Mutating a nanobody against a Rieske domain-containing protein

The target is a Rieske domain-containing protein from Marinilabiliales.

Target sequence: MKLNRRKFIKRTLIALATVEAFFLLRGSVNKVDTSSGTTELFNAGKATAFDKNKLYPFLTGQFFLKRFEDGGFLAMSFKCTHLGCVVNTNSKTGGFNCPCHASQFNKFGEVLSAPATRPLDYFPITIEKGELLIDTRKPIRRSSFNKSQLTYL

Starting nanobody, numbered sequentially rather than by an antibody scheme: EVQLLESGGGLVQAGDSLRLSCAASGRTSSIYTMGWFRQAPGKEREFVAAILLLVGFAYYADSVKGRFTISRDNAKNTVYLQMNSLKPEDTAIYYCAADVGAPDFVPSKPEDYNYWGQGTQVTVSS

Structure prediction before any mutation:
């Protein structure tokens, strides 16, 4: 049996990173538990590694990271807003399509065709020491795209 | 264990099209990425195209962009390479490859892939 070392190493590093964050915060802020040391954030890496107008799938985090032309980042959930099927990418349009019931979404995750009725959810992004941290446990519902959803360096 | 079986190679003339297939069997639920490499006589194996099976995200070598299309049928554990506008320079043995990790980017180097097919010959005459 062959274990993929890259995936194994990534999972191990993510786990170690969350443990390290817990120790650091516990030692510094003993009276206020903000859960930052116990919150599992997905580390997508250095923000400078991502080109503008490119889509980056993160399979382990179940989201697409997009850096738009103005430099803003959006982390869009894989899950179709109709019934939660995983959407497929369309490399020619930059959008997404749901294979279950044929919902379509544009490059901002907005609905182009039914049966989905709202955009793909997005996840909060924080930037720490130049790295993108995505909170994949906090999907944010939205009715449309607007620039306030983007995260900037 | 994953086994990969390529098919669809052959002899064609420049400008023709071919469609390659790669069927995966064995522990296919562990496969995240499937791709195609090719090797011409006297050259190293080079990346052609790959696809992340879960989301259908495809990536191509610059030399084949616009001419080749990779696609997949997850129900059949099969990927396809549609090769249009073939050139004599496309002559090679085409190998299917599979990565059983969870890559966040499509891998493009041979060492990134865990399993390989035996190859199918594509010959493009002028």
């Amino acid at each position: 049996m062959k274990l993929n070392r890259r995936k194994f190493i990534k999972r191990t590093l993510i786990a170690l990173a969350t443990v390290e964050a817990f120790f650091l915060l516990r030692g510094s802020v003993n009276k206020v538990d903000t859960s930052s040391g116990t919150t599992e954030l997905f580390n997508a890496g250095k923000a400078t590694a991502f080109d503008k107008n490119k889509l980056y799938p993160f399979l382990t985090g179940q989201f697409f990271l997009k850096r738009f032309e103005d430099g803003g980042f959006l982390a869009m959930s894989f899950k179709c807003t109709h019934l939660g099927c995983v959407v497929n990418t369309n490399s020619k349009t930059g959008g997404f399509n749901c294979p279950c019931h044929a919902s379509q979404f544009n490059k901002f995750g907005e609905v182009l065709s039914a049966p989905a009725t709202r955009p793909l959810d997005y996840f909060p992004i924080t930037i720490e020491k130049g790295e993108l941290l995505i909170d994949t446990r906090k999907p944010i519902r939205r009715s449309s795209f607007n620039k306030s959803q983007l995260t900037y360096l | 264990e994953v086994q990969l079986l390529e098919s669809g190679g052959g002899l064609v003339q420049a400008g023709d099209s071919l469609r390659l297939s790669c069927a995966a069997s064995g522990r296919t639920s562990s496969i995240y990425t499937m791709g195609w490499f090719r090797q011409a006589p006297g050259k190293e194996r080079e990346f052609v195209a790959a696809i992340l099976l879960l989301v259908g995200f495809a990536y191509y070598a610059d030399s084949v962009k616009g001419r080749f299309t990779i696609s997949r049928d997850n129900a059949k554990n099969t990927v396809y390479l549609q090769m249009n506008s073939l050139k004599p320079e496309d002559t090679a043995i085409y190998y299917c490859a599979a990565d059983v990790g969870a890559p966040d980017f499509v891998p493009s180097k041979p060492e990134d892939y865990n399993y390989w097919g035996q190859g199918t010959q594509v010959t493009v005459s002028s």

None of these binders has been made or tested; all structures and binding effects are predictions.

The first step combines p.Val55Thr and p.Asn114Trp in the binder. The variant is dropped, with far worse predicted binding and no reliable pose. Val55, in CDR2, packs against target Leu59, Phe64 and Phe78 and hydrogen-bonds to target Thr89, whereas CDR3 Asn114 has no stable contact. A hydroxyl may suit that hydrophobic patch poorly, but the tryptophan could also be responsible.

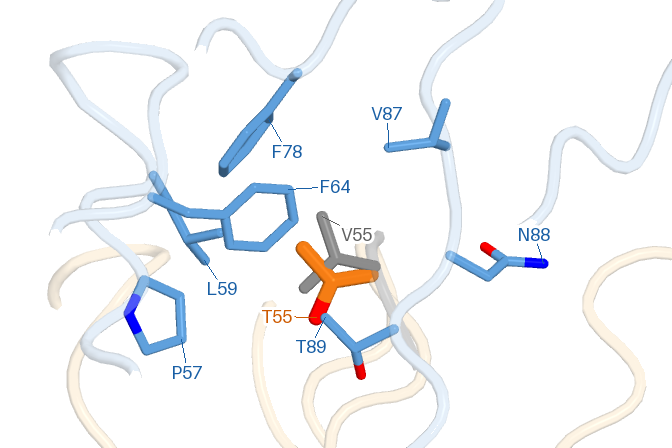
Binder p.Val55Thr overlaid on the earlier pose near target Leu59, Phe64 and Phe78, with the old side chain gray, the new orange and target residues blue. Dashes in these pictures mark polar contacts in a single prediction; a bond that most other predictions lack is treated as absent in the text.

Step 2 makes p.Leu52Asp, p.Pro103Gly and p.Asp112Glu. The working design, still the starting sequence, is predicted to bind far better than this variant, which cannot be placed confidently. Binder Leu52 rests on target Pro57 and Leu59, where a carboxylate would probably be costly to bury. CDR3 Pro103, grazing target Arg6 and Leu59, and Asp112, contacting that arginine, may also matter.

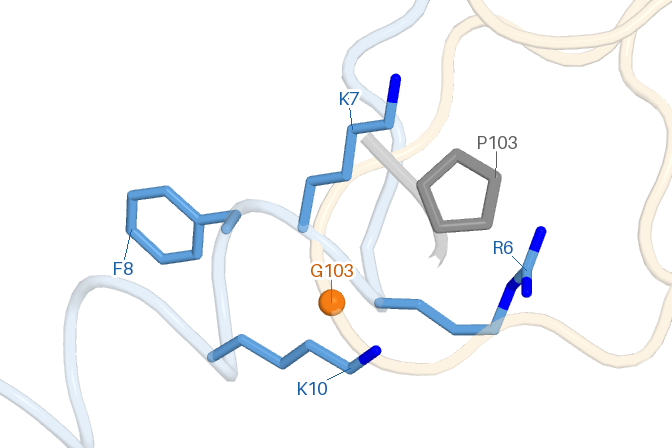
Binder p.Pro103Gly overlaid near target Arg6 and Lys7.

Introducing p.Asp112Phe alone gives a large decline in predicted binding, and no dependable pose. Binder Asp112 packs against target Arg6 and makes a backbone hydrogen bond with it. In this starting arrangement, a bulky uncharged ring may disturb that pairing.

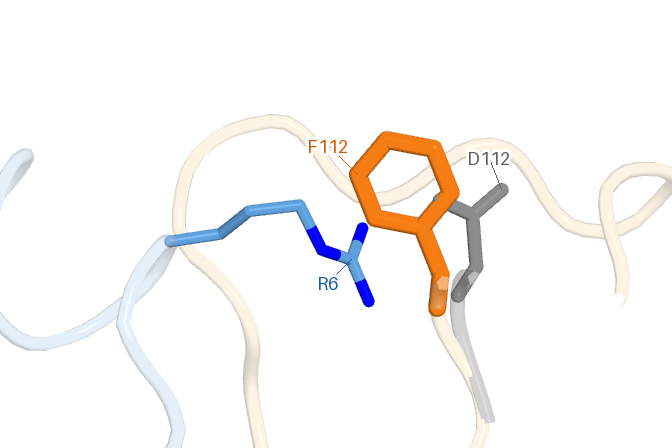
Binder p.Asp112Phe overlaid beside target Arg6.

The p.Leu54Tyr, p.Asp104Glu and p.Asp112Asn variant is discarded, as its modelled binding is far worse and its placement uncertain. Besides altering the Arg6 partner again, it enlarges binder Leu54, which lies on target Phe78 and Val86, and lengthens binder Asp104, which packs on target Phe58 and hydrogen-bonds to Thr60. Any of these could spoil the fit.

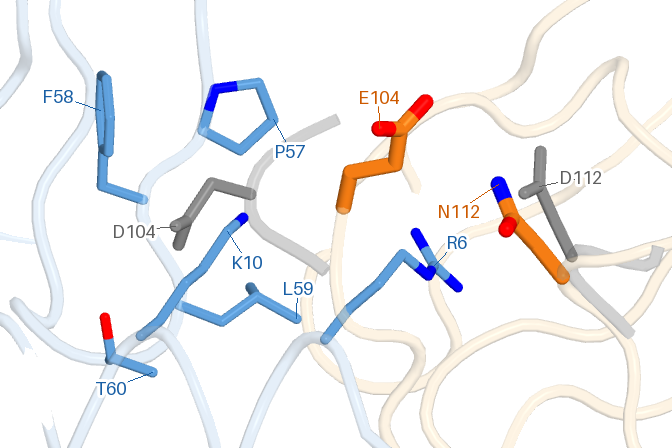
Binder p.Asp104Glu and p.Asp112Asn overlaid near target Arg6, Phe58 and Thr60.

Between the working design and p.Phe105Gly, the better predicted binder is the variant, which takes over. Binder Phe105 packs against target Tyr56, and glycine gives up that contact. The pose shifts, however, and binder Pro103 settles onto target Leu59. Removing the ring plausibly lets CDR3 seat more favorably.

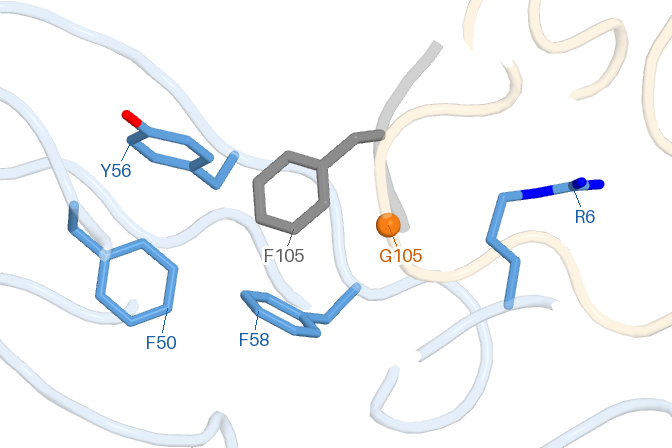
Binder p.Phe105Gly near target Tyr56 and Phe58.

Adding p.Val55Ile, p.Tyr59Asn and p.Glu111Lys lowers predicted binding sharply. Binder Ile55 reaches target Pro57 and Phe78 as well as Leu59 and Phe64, and binder Gly56 gains a backbone hydrogen bond to target Thr89. Yet the pose moves, binder Leu54 leaves target Phe78, and Asn59 lacks the tyrosine's light touch on target Pro57. Binder position 111 stays unengaged. The larger isoleucine may displace its neighbor.

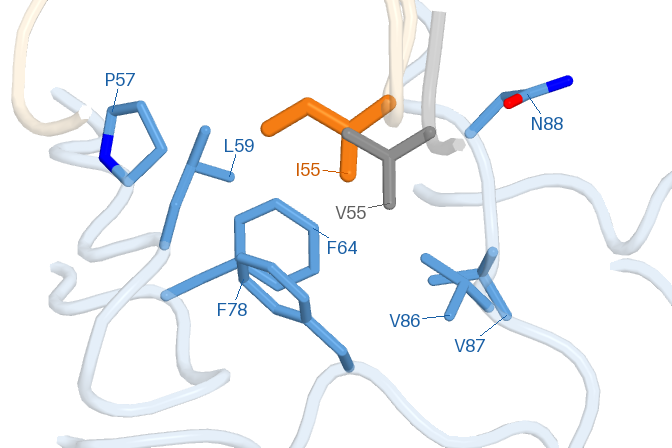
Binder p.Val55Ile among target Pro57, Leu59, Phe64 and Phe78.

The p.Asp99Lys variant is rejected, with much weaker predicted binding and no credible pose. CDR3 Asp99 forms a salt bridge with target Arg6 in the starting design but has no stable contact in the working design, so lost contacts do not explain this. Repulsion from target Arg6 and Lys10 is one possibility.

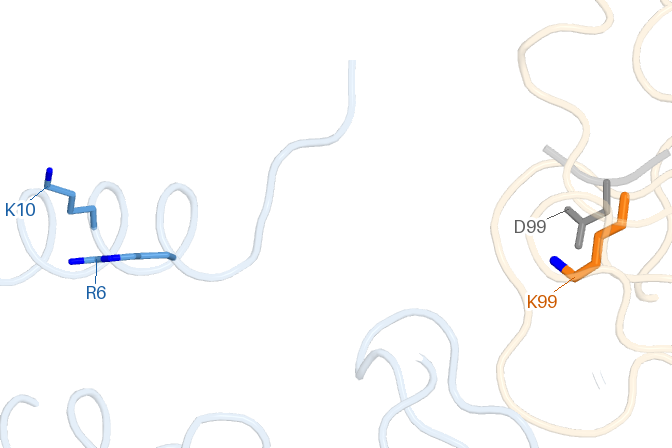
Binder p.Asp99Lys near target Arg6 and Lys10.

Step 8 combines p.Gly101Tyr, p.Asp104Pro and p.Asn114Phe; the working design is by far the better predicted binder. Previously unengaged binder positions 101 and 114 now reach target Arg11 and Asn4, respectively. But Pro104 loses the aspartate's packing on target Phe58 and Thr60 and its hydrogen bonds to Thr60 and the Leu59 backbone. Binder Pro103 also leaves Leu59 as the pose shifts. The aromatic contacts apparently cannot compensate.

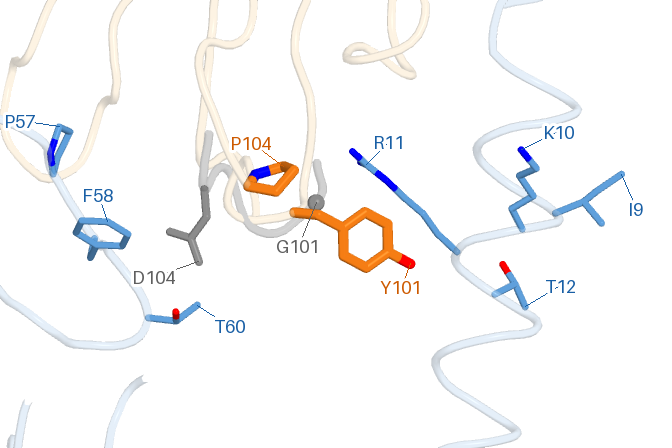
Binder p.Asp104Pro and p.Gly101Tyr near target Arg11, Phe58 and Thr60.

With p.Tyr59Phe and p.Ala102Gly, expected binding falls steeply and no pose is well supported. Binder Tyr59 only brushes target Pro57, and Ala102 only brushes target Thr60. Such light contacts do not explain the loss, though glycine could loosen CDR3.

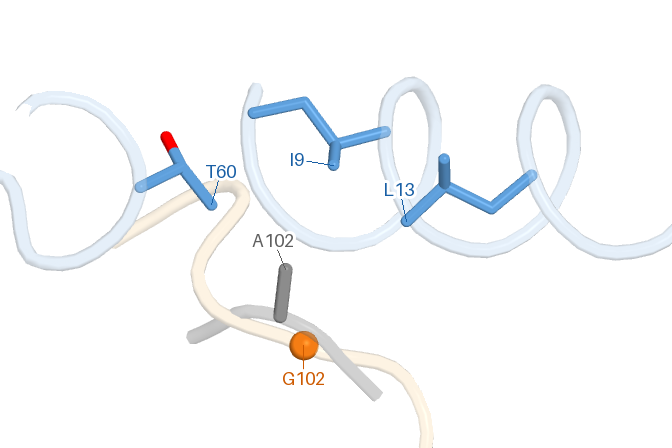
Binder p.Ala102Gly overlaid near target Leu13 and Thr60.

The p.Gly101Pro, p.Pro107Glu and p.Asp112Thr variant shows no clear gain or loss in predicted binding and is not retained. None of these CDR3 positions contacts the target steadily before or after, although the pose shifts and binder Pro103 leaves target Leu59. Asp112, no longer paired with target Arg6, now appears replaceable.

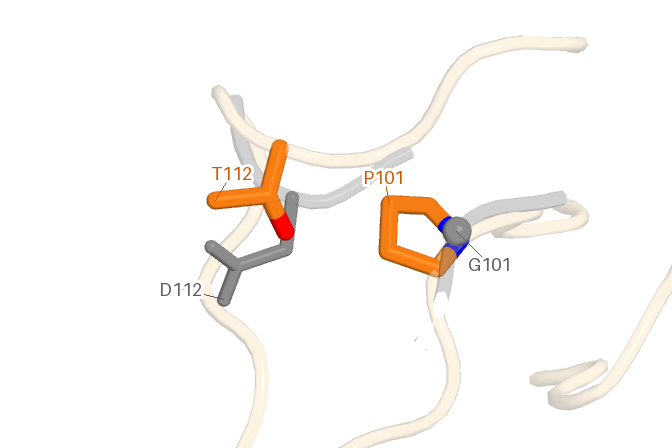
Binder p.Asp112Thr and p.Gly101Pro, old binder overlaid on the new pose, with no target residue close enough to draw.

Against the p.Pro103Met, p.Asp104Trp and p.Glu111Gln variant, the working design has far stronger predicted binding. In a shifted pose, binder Met103 merely grazes target Leu59 and Thr60, and position 111 remains free. Binder Trp104 packs on target Phe42 and Phe58 but forfeits the hydrogen bonds to Leu59 and Thr60, suggesting that bulk cannot replace this polar anchor.

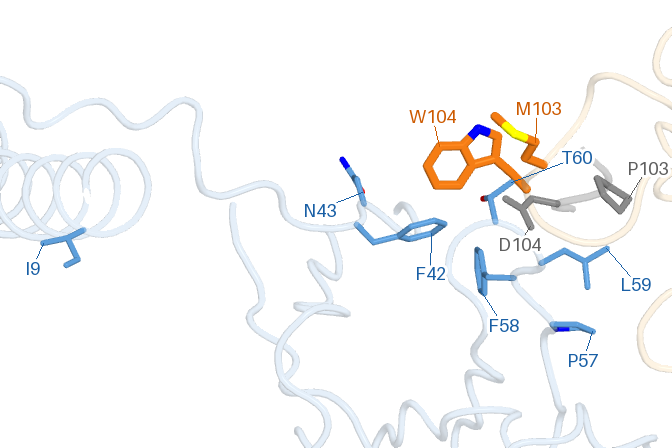
Binder p.Asp104Trp and p.Pro103Met near target Phe42, Phe58, Leu59 and Thr60.

Introducing p.Val55Ile with p.Gly56Arg produces a large drop in predicted binding. Binder Ile55 adds target Pro57, Arg56 packs on target Asn88, and binder Gly105 gains a backbone bond to Pro57. As the pose moves, however, binder Leu52 loses target Leu59, binder Leu54 loses target Phe78, and framework Arg72 loses its hydrogen bond to target Asn88. Both Ile55 variants dislodge Leu54, which suggests crowding in CDR2.

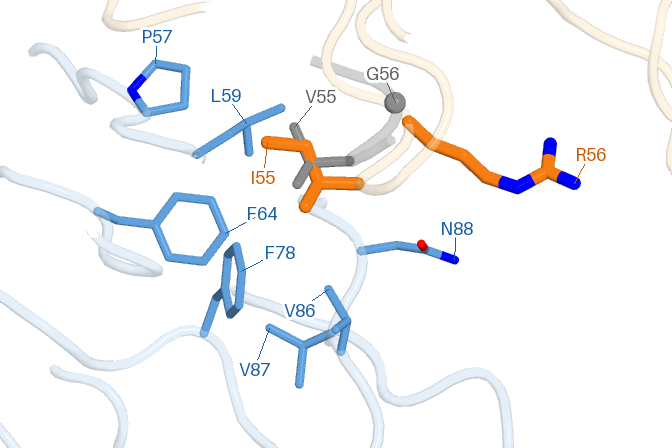
Binder p.Val55Ile and p.Gly56Arg near target Pro57, Leu59 and Asn88.

The p.Leu54Phe, p.Lys109Asn and p.Glu111Tyr variant is set aside, with far poorer computed binding and no trustworthy pose. Of the replaced binder residues, only Leu54 has steady contacts, with target Phe78 and Val86. As with tyrosine earlier, a ring may fit badly here, although neither substitution is tested alone.

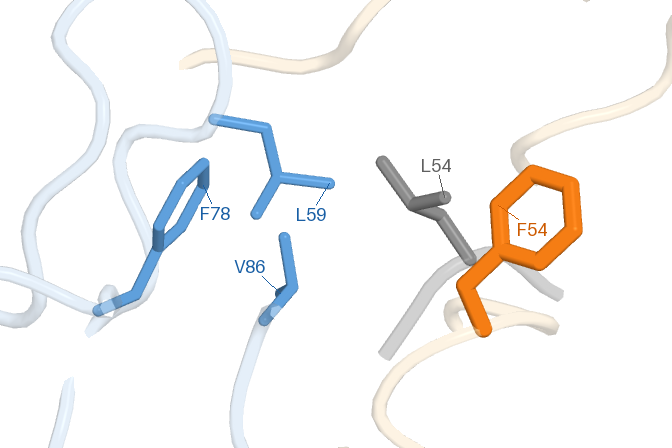
Binder p.Leu54Phe near target Leu59, Phe78 and Val86.

Step 14 pairs p.Glu111Asp with p.Asp112Gln. The variant is the better predicted binder and becomes the working design. Neither CDR3 position touches the target steadily before or after, so the contacts leave the gain unexplained.

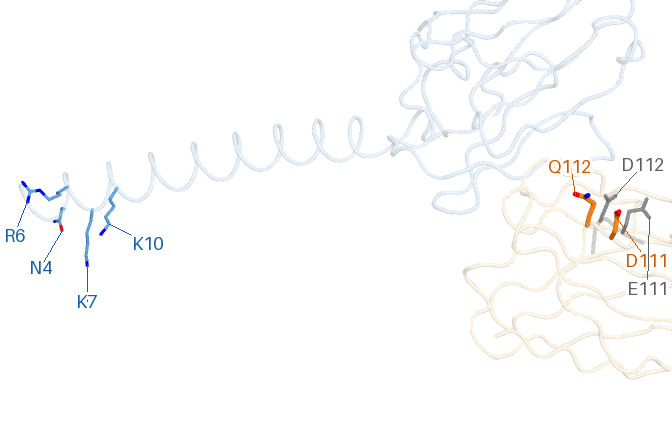
Binder p.Asp112Gln and p.Glu111Asp near target Arg6, Lys7 and Lys10.

Adding p.Ala102Leu, p.Val106Tyr and the reversion p.Gln112Asp improves predicted binding, and all are carried forward. Previously unengaged, binder position 102 now packs on target Leu59 and Thr60, while Tyr106 packs on target Tyr56 and Pro57 and hydrogen-bonds to the target Leu55 backbone. Binder Pro103 and Gly105 gain backbone bonds to target Leu59 and Pro57, respectively. Binder Val55 loses target Phe78, and position 112 stays free. Closer pairing of CDR3 with this target strand probably underlies the gain.

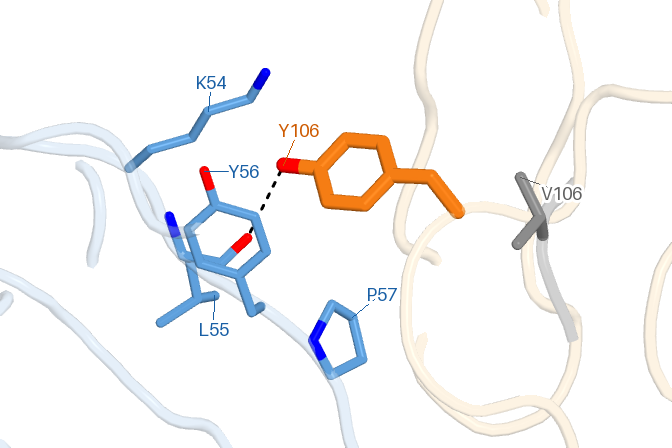
Binder p.Val106Tyr near target Leu55, Tyr56 and Pro57, with the old binder overlaid on the new pose.

The p.Leu52Phe, p.Val55Asp and p.Tyr106Leu variant is dropped: predicted binding is far worse, and its position is unresolved. It enlarges binder Leu52 beside target Pro57, puts a charge where binder Val55 meets target Leu59 and Phe64, and removes the ring and hydroxyl of binder Tyr106. The latter two changes are chemically the likelier causes.

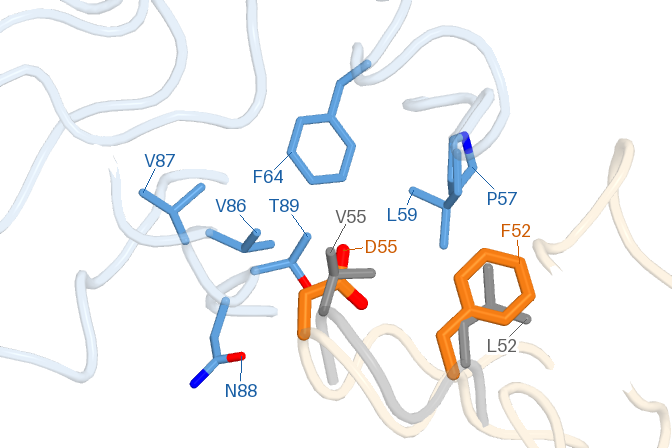
Binder p.Val55Asp and p.Leu52Phe overlaid near target Pro57, Leu59 and Phe64.

Comparing the working design with the p.Leu52Phe, p.Gly56Ser and p.Gly101Asn variant, the prediction favors the variant, which replaces it. Binder Phe52 covers target Leu59 as well as Pro57. Where glycine only skims the surface, binder Ser56 packs against and hydrogen-bonds to target Asn88 and makes a backbone bond with Thr89. Binder Asn101 has no stable contact. Both CDR2 mutations plausibly help, though neither is isolated.

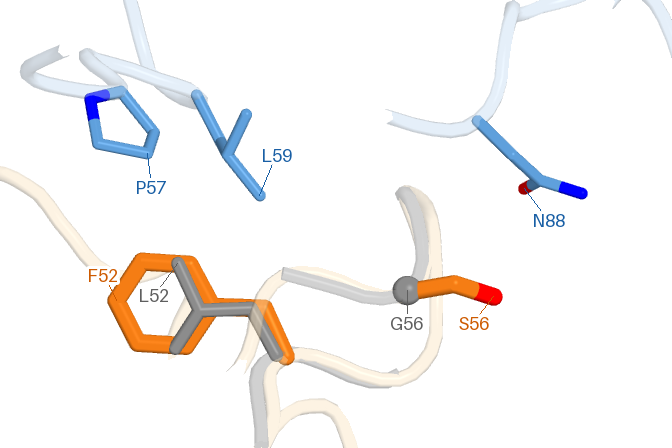
Binder p.Leu52Phe and p.Gly56Ser near target Pro57, Leu59 and Asn88.

Introducing p.Tyr106Phe causes a large decline in predicted binding. The ring still packs on target Tyr56 and trades Lys54 for Pro57, but the hydrogen bond to the target Leu55 backbone disappears. The pose shifts: binder Leu54 and Pro103 lose, respectively, packing and a backbone bond with target Leu59, and binder Asp104 leaves target Phe58. The hydroxyl therefore appears to hold the wider interface in register.

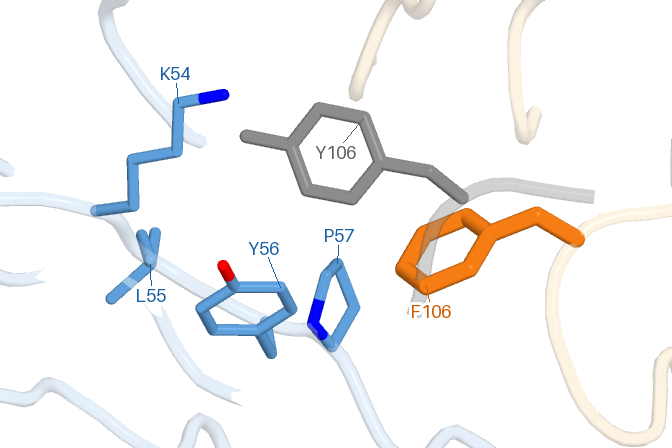
Binder p.Tyr106Phe near target Lys54, Leu55, Tyr56 and Pro57.

The best design overall comes from step 17, with a confidently modelled interface and far better predicted binding than the start. It carries p.Leu52Phe, p.Gly56Ser, p.Gly101Asn, p.Ala102Leu, p.Phe105Gly, p.Val106Tyr and p.Glu111Asp.

Final sequence: EVQLLESGGGLVQAGDSLRLSCAASGRTSSIYTMGWFRQAPGKEREFVAAIFLLVSFAYYADSVKGRFTISRDNAKNTVYLQMNSLKPEDTAIYYCAADVNLPDGYPSKPDDYNYWGQGTQVTVSS

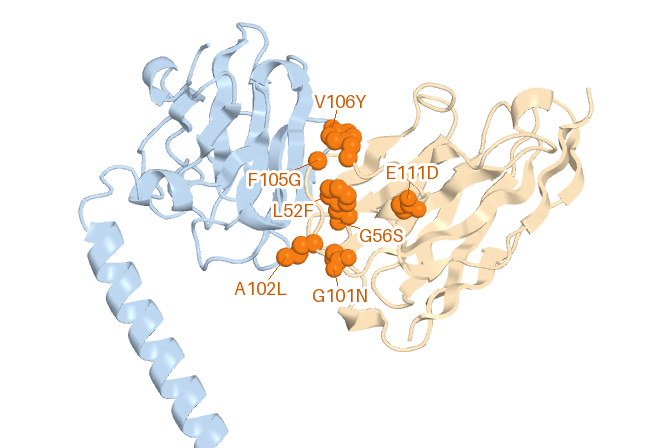
The final complex, with the target pale blue, the binder pale orange and side chains that differ from the start as orange spheres.

The predictions favor hydrophobic CDR2 residues against target Pro57, Leu59, Phe64, Phe78 and Val86: phenylalanine at binder position 52, leucine at 54, valine at 55 and the unchanged Phe57. Small, polar Ser56 suits target Asn88 and Thr89. In CDR3, they favor Leu102 on target Thr60, Pro103 and Gly105 pairing with the target backbone, Asp104 hydrogen-bonding to target Leu59 and Thr60, and a hydroxyl-bearing Tyr106 reaching target Leu55.

Single mutations argue against lysine at binder position 99 and phenylalanine at 105 or 106, and at 112 in the starting pose. Less directly, combined mutations disfavor a charge at 52, rings at 54, polar or larger residues at 55, arginine at 56 and replacement of Asp104. Added packing tends not to improve predicted binding when it costs these anchoring contacts.